User: The target is ribosome maturation factor RimM from Reichenbachiella.

Target sequence: MTVDDCYQIGHVIKTHGLKGEVQLFLDVDNPLAYQEMESMLVQQDDSLIPFFIEHLQISASKAIAKFEEVDDIEEAKVLVASQLYLPLSVLPDLEAGEYYLHQLVGMDLYDKDNYIGKVKELFEIGPQELISVIHQEKEVLIPLKDEIIKKVDIQNNRIDADIPDGLIDIYLEDEN

Starting minibinder: HRPLTKAEQAAKLQRFRPIVLSLKRKLERRVARNGGRMNKEMRTIARMIEEPMEAYRIGVEELRNQ

Backbone model:
Amino acid sequence: MTVDDCYQIGHVIKTHGLKGEVQLFLDVDNPLAYQEMESMLVQQDDSLIPFFIEHLQISASKAIAKFEEVDDIEEAKVLVASQLYLPLSVLPDLEAGEYYLHQLVGMDLYDKDNYIGKVKELFEIGPQELISVIHQEKEVLIPLKDEIIKKVDIQNNRIDADIPDGLIDIYLEDEN
Amino acid sequence: HRPLTKAEQAAKLQRFRPIVLSLKRKLERRVARNGGRMNKEMRTIARMIEEPMEAYRIGVEELRNQ
Repeated sequence: MTVDDCYQIGHVIKTHGLKGEVQLFLDVDNPLAYQEMESMLVQQDDSLIPFFIEHLQISASKAIAKFEEVDDIEEAKVLVASQLYLPLSVLPDLEAGEYYLHQLVGMDLYDKDNYIGKVKELFEIGPQELISVIHQEKEVLIPLKDEIIKKVDIQNNRIDADIPDGLIDIYLEDEN
Repeated sequence: HRPLTKAEQAAKLQRFRPIVLSLKRKLERRVARNGGRMNKEMRTIARMIEEPMEAYRIGVEELRNQ
């Protein structure tokens, strides 16, 4: 498994206490979504090494973690500054509203099982959330609403949508 | 997650504006070709444009008031 099959979730800041705990920085949009994770990948040299979590207590963007087999401060010191990853495959399938918005960029969008294109950009402007998708060399805006976005499948890099008839076609019209 | 700077907000609006205005023009052209009347498909598209246009207006107003 390479870094290309994973996404970074943060790094180890420092040791915590004398019994092997460490403080993590969780560089993710919603740290609390990770409260139930059972393991993570810790980069050591050129390798991603699995570490299993005994307990994890998240507060804002920081967490205190106790890893299995890391039982004293000297073992914990080895982990300081290490980068932290999760495999893309461990994220569950999400219903609309459960995905992390930044993860949508680069995903493949399907409308009623027809491929539309890859998500190019996320727009969070005022109270509105939209994505742009390149379809037939045109940039199409899709609102992130439950009646449109039906399923977000991180593992398969796929968004399933039900886009109103005619919306995509109008973007394909000539500017003139 | 940090608030966007004024420059970052302006850059987002510069990227957003041509897309939403192009869509608005295309809908207006379809309505004109249909004698100024909206059919069901056009009304659906108009509802979908409303949110992007409102987001654009809010973003511009926020920059003006900074």

Reply: All structures and binding effects here are computed predictions, not experimental measurements.

User: What happens in a trial with valine in place of Lys26 and methionine in place of Ala55 on the binder?

Reply: Predicted affinity is lower, and the binder cannot be placed reliably. Lys26 hydrogen-bonds to the target's backbone at Tyr171 and Glu173 and pairs with Glu175, which valine cannot do. Methionine may crowd the target's Ile125 and Gln128, where Ala55 sits. Either mutation could be responsible.

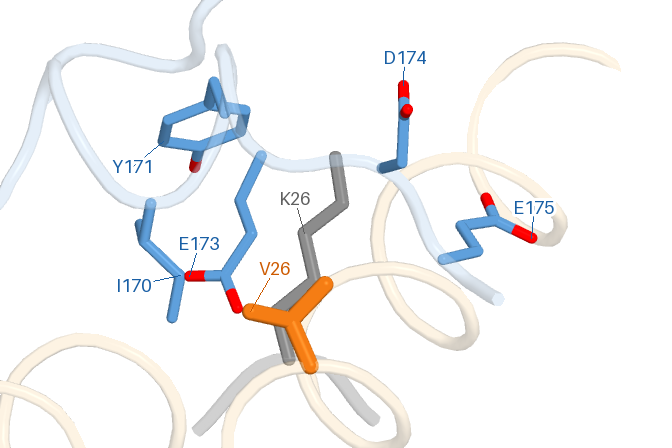
Valine in place of Lys26 near the target's Ile170, Tyr171 and Glu173, with the old side chain gray, the new orange and target residues blue. Dashes in these pictures mark polar contacts in a single prediction; the text counts only contacts that most of the models share.

User: And proline in place of Glu41?

Reply: The ranking holds about level, so the start remains the working design. Glu41, in the second helix, rests against the target's Gly166. Proline loses that contact, and others with Gly166 and Ile170 lapse, apparently at little cost.

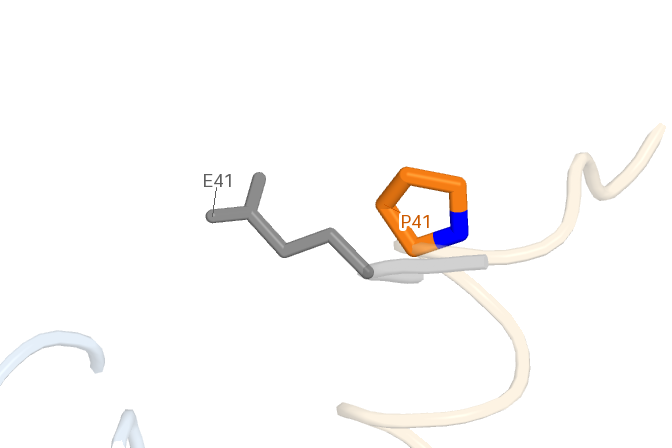
Proline in place of Glu41, with the old binder overlaid on the new pose.

User: What about lysine in place of Glu41?

Reply: Predicted affinity is essentially unchanged, and glutamate stays. Lysine only grazes the target's Gly166, and the tolerated reversal suggests that charge matters little here.

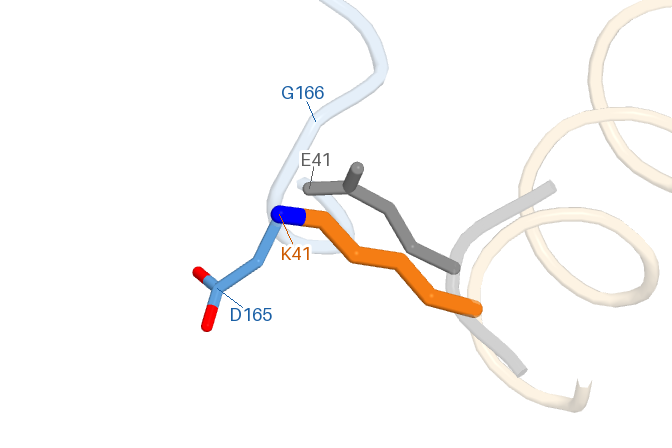
Lysine in place of Glu41, near the target's Asp165 and Gly166.

User: Aspartate in place of Glu51, with glutamate in place of Ala55?

Reply: The pair ranks worse, with no dependable binding pose. Shortening Glu51 may strain its salt bridge to the target's Lys145, while replacing Ala55 may push a charge against the target's nonpolar Ile125. Their effects cannot be separated.

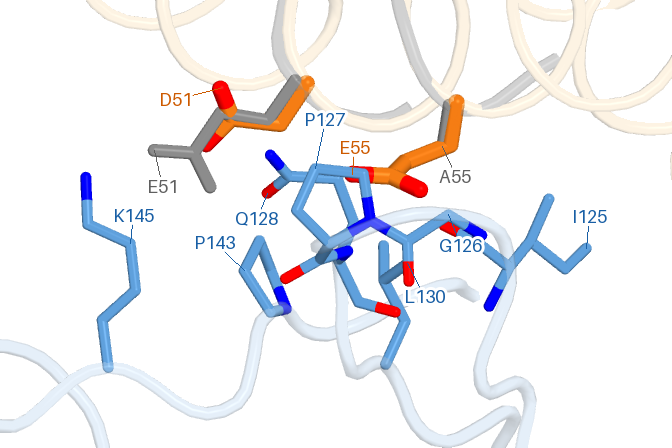
Aspartate in place of Glu51 and glutamate in place of Ala55, overlaid on the earlier pose near the target's Ile125, Gln128 and Lys145.

User: How about glutamate in place of Ala7 and tyrosine in place of Arg17?

Reply: Predicted affinity is higher, and both enter the working design. Neither first-helix position touches the target consistently, before or after, and salt bridges to the target's Glu173 and Glu175 drop away elsewhere. The contacts do not explain the gain or credit either mutation.

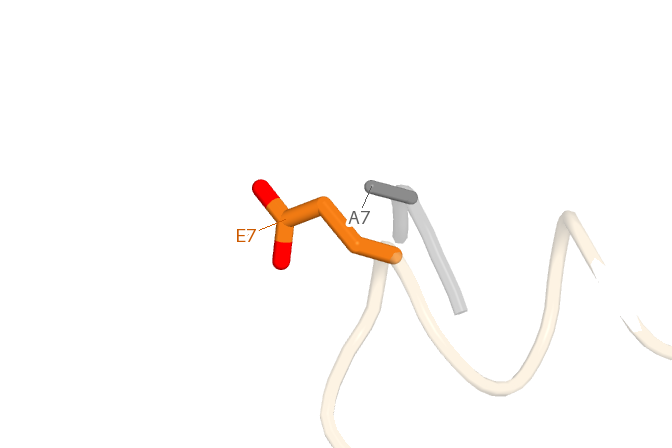
Glutamate in place of Ala7, with no target residue close enough to draw.

User: Valine in place of Ile19?

Reply: It ranks far worse, and the pose becomes uncertain. Ile19 nestles against the target's Phe123, Glu139 and Leu141. Valine is just one carbon smaller, so this patch probably needs isoleucine's full reach.

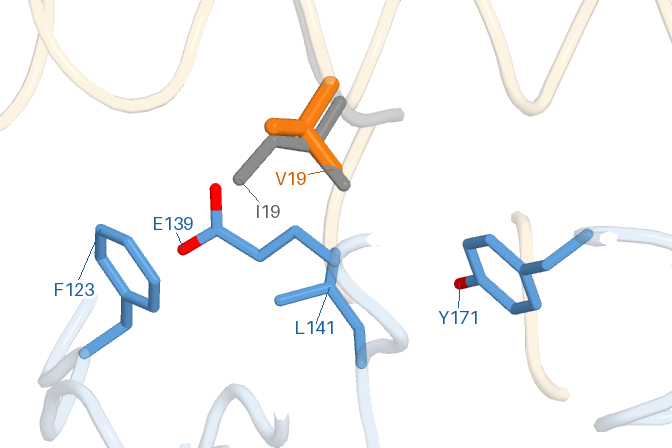
Valine in place of Ile19, overlaid on the earlier pose near the target's Phe123, Glu139 and Leu141.

User: What does tyrosine in place of Lys26 do?

Reply: Predicted affinity is much lower, with no reliable placement. Lysine lies along the target's Ile170 and reaches the backbone of Tyr171 and Glu173. A rigid, uncharged ring probably cannot reproduce those hydrogen bonds, a loss that may also matter with valine.

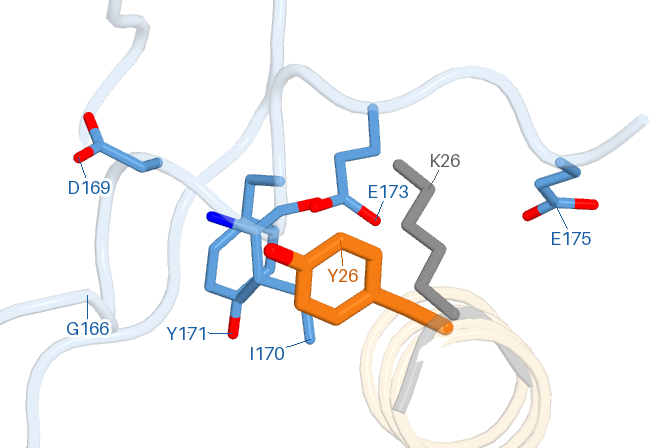
Tyrosine in place of Lys26, overlaid on the earlier pose near the target's Ile170, Tyr171 and Glu173.

User: Isoleucine in place of Leu13, together with aspartate in place of Glu51?

Reply: This trial ranks far worse. Leu13 sits against the target's Ile125, which isoleucine only brushes. Aspartate keeps the salt bridge to the target's Lys145 and adds contacts with Gln128 and Pro143, but contacts with Phe123 and Leu167 lapse elsewhere. Looser nonpolar packing is a plausible cause, though neither mutation is tested alone.

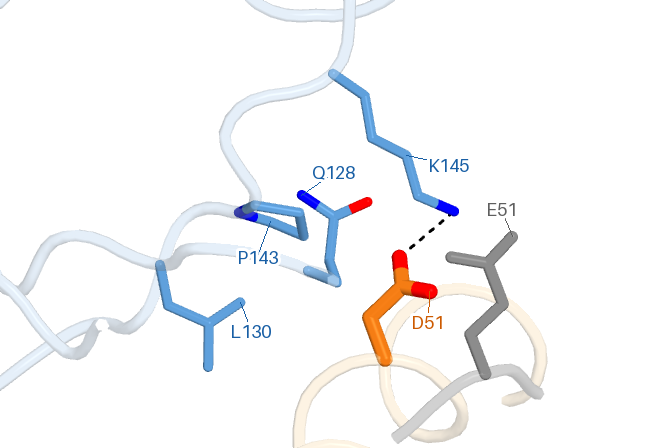
Aspartate in place of Glu51, near the target's Gln128, Pro143 and Lys145.

User: And glutamate in place of Pro18?

Reply: It ranks better and joins the working design. Neither residue makes a lasting target contact. Removing proline may steady the first helix, which carries the binder's Phe16 and Ile19. Elsewhere, the binder gains contacts with the target's Glu121 and Gly126 and loses one with Phe123.

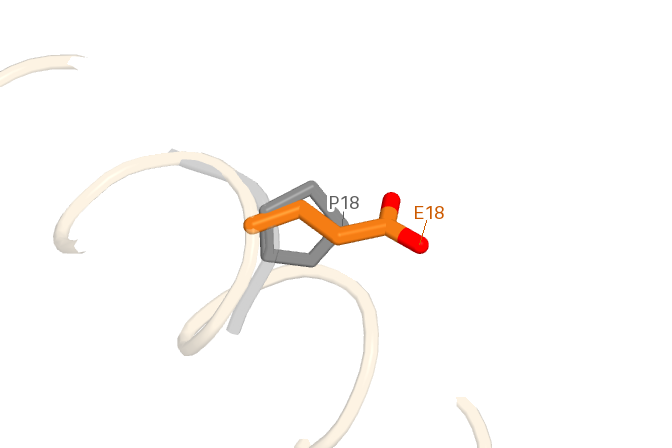
Glutamate in place of Pro18, with no target residue close enough to draw.

User: Lysine in place of Arg25?

Reply: Predicted affinity hardly moves, so arginine stays. In the working design it only skims the target's Glu175, so lysine probably gives up little by losing touch.

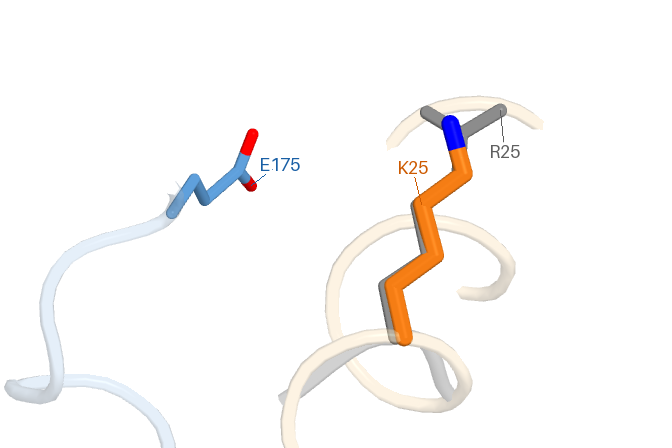
Lysine in place of Arg25, near the target's Glu175.

User: What about threonine in place of Ile19?

Reply: The design ranks far worse. Threonine still meets the target's Leu141 but loses Phe123 and Glu139. Like valine, it is shorter than isoleucine, which again suggests that this position must fill the space.

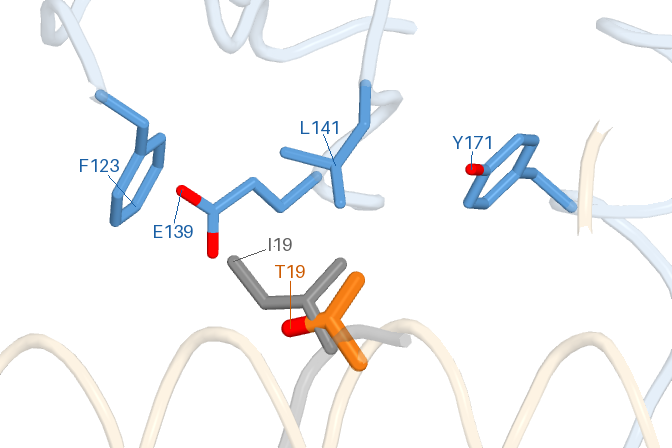
Threonine in place of Ile19, near the target's Phe123, Glu139 and Leu141.

User: Tyrosine in place of Glu41?

Reply: Predicted affinity is much lower. Glutamate now touches the target's Asp165 and Gly166, whereas tyrosine keeps only Asp165. Since proline and lysine are tolerated in the starting design, that loss hardly explains the drop. The bulky ring may suit this loop poorly.

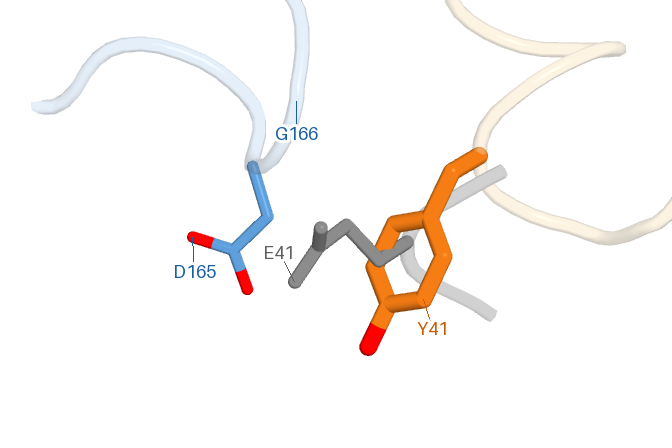
Tyrosine in place of Glu41, near the target's Asp165 and Gly166.

User: How does aspartate in place of Pro52 fare?

Reply: Predicted affinity is higher, and the working design takes it on. Proline makes only glancing contact with the target's Gln128 and Leu130, while aspartate hydrogen-bonds to Gln128. That bond, and perhaps a more regular second helix, may outweigh contacts lost elsewhere with the target's Phe123, Gly166 and Ile170.

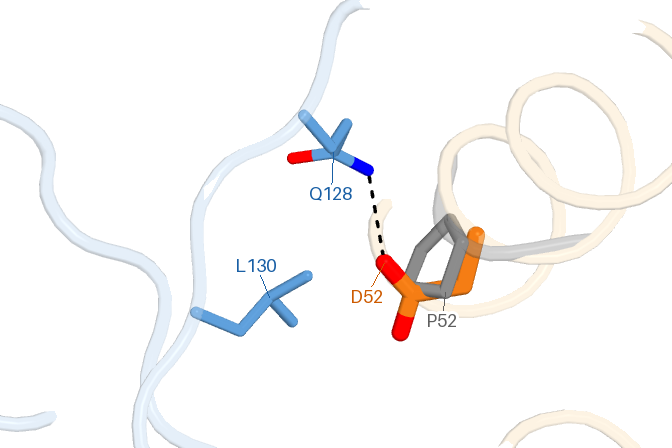
Aspartate in place of Pro52, near the target's Gln128 and Leu130.

User: Threonine in place of Ile45?

Reply: It ranks about the same and is not carried forward. Threonine loses the target's Gly166 but keeps Leu167 and Ile170, while other binder residues regain Phe123, Gly166 and Ile170. Those shifts may offset the smaller, more polar side chain.

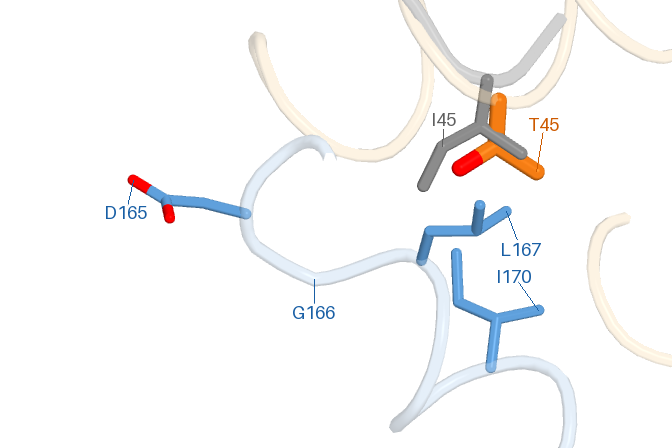
Threonine in place of Ile45, near the target's Gly166, Leu167 and Ile170.

User: Tyrosine in place of Arg15, with isoleucine in place of Tyr56?

Reply: Together they rank worse. Arg15 forms salt bridges with the target's Glu121 and Glu139. Tyrosine trades these for a hydrogen bond to Glu139 and contact with Phe123. Position 56 just brushes the target's Ile125 either way, so the lost charge is the likelier cause, though it is not isolated.

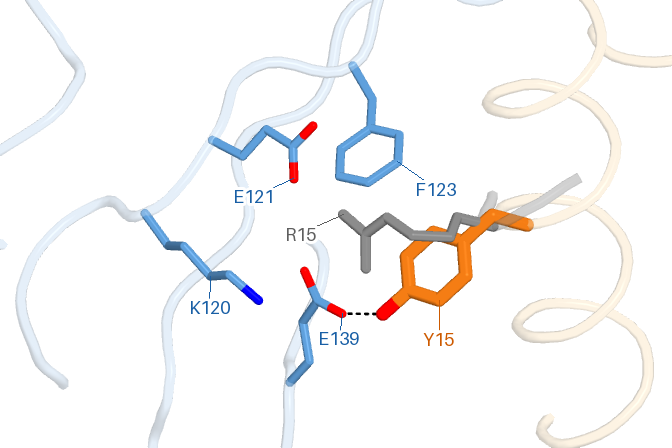
Tyrosine in place of Arg15, near the target's Glu121, Phe123 and Glu139.

User: Glutamate in place of Leu23?

Reply: Predicted affinity is far lower, and no trustworthy pose emerges. Leucine lies against the target's Ile170 and Tyr171, a hydrophobic surface where burying a charge is probably costly.

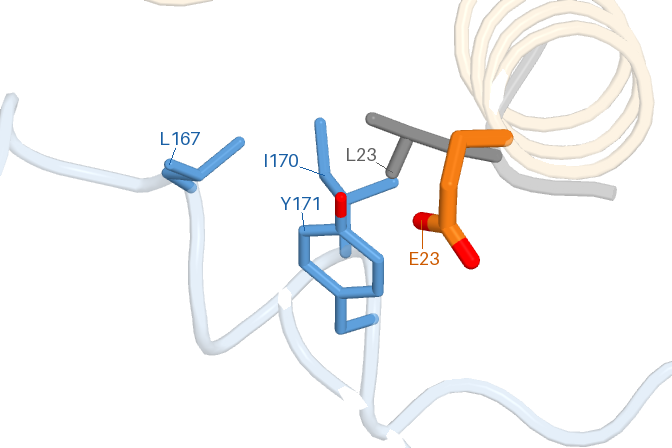
Glutamate in place of Leu23, overlaid on the earlier pose near the target's Leu167, Ile170 and Tyr171.

User: And histidine in place of Arg29?

Reply: The ranking is much the same, and arginine remains. Both side chains lean on the target's Glu175, suggesting that this contact does not need a full positive charge.

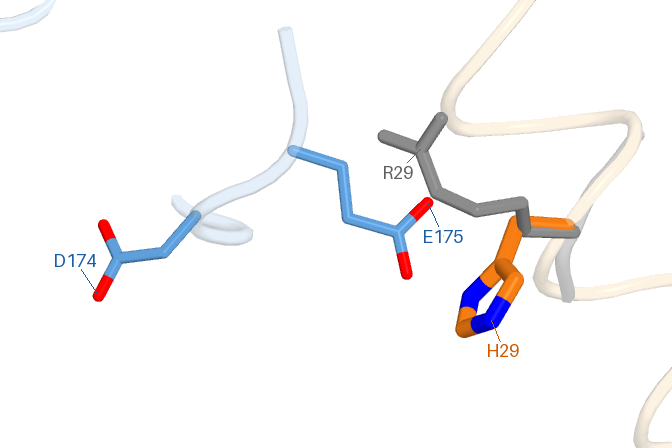
Histidine in place of Arg29, near the target's Asp174 and Glu175.

User: Which design comes out best, and what does this target want?

Reply: The best carries Glu7, Tyr17, Glu18 and Asp52. It ranks far better than the start, with a confidently predicted interface.

Final sequence: HRPLTKEEQAAKLQRFYEIVLSLKRKLERRVARNGGRMNKEMRTIARMIEEDMEAYRIGVEELRNQ

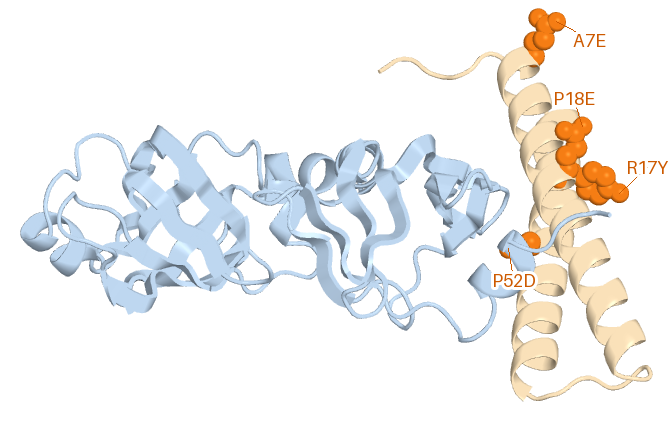
The final complex, with the target pale blue, the binder pale orange and side chains that differ from the start as orange spheres.

The predictions favor nonpolar binder side chains at the center: Ile19 against the target's Leu141, and Leu23 against its Ile170 and Tyr171. The binder's Leu13, Phe16 and Met48 extend this modelled surface, though none is tested alone.

Around it, they favor the binder's Lys26 for bonding to the target's backbone, Asp52 for reaching the target's Gln128, and probably Arg15 for pairing with the target's Glu121 and Glu139. Binder positions 25, 29 and 45 tolerate the replacements tried, and replacing the helical prolines at 18 and 52 with acidic residues raises predicted affinity.

They disfavor shortening Ile19, putting a negative charge at 23, or placing tyrosine at 26 or 41. Enlarging Ala55 or shortening Glu51 also looks risky, although that evidence comes only from paired mutations.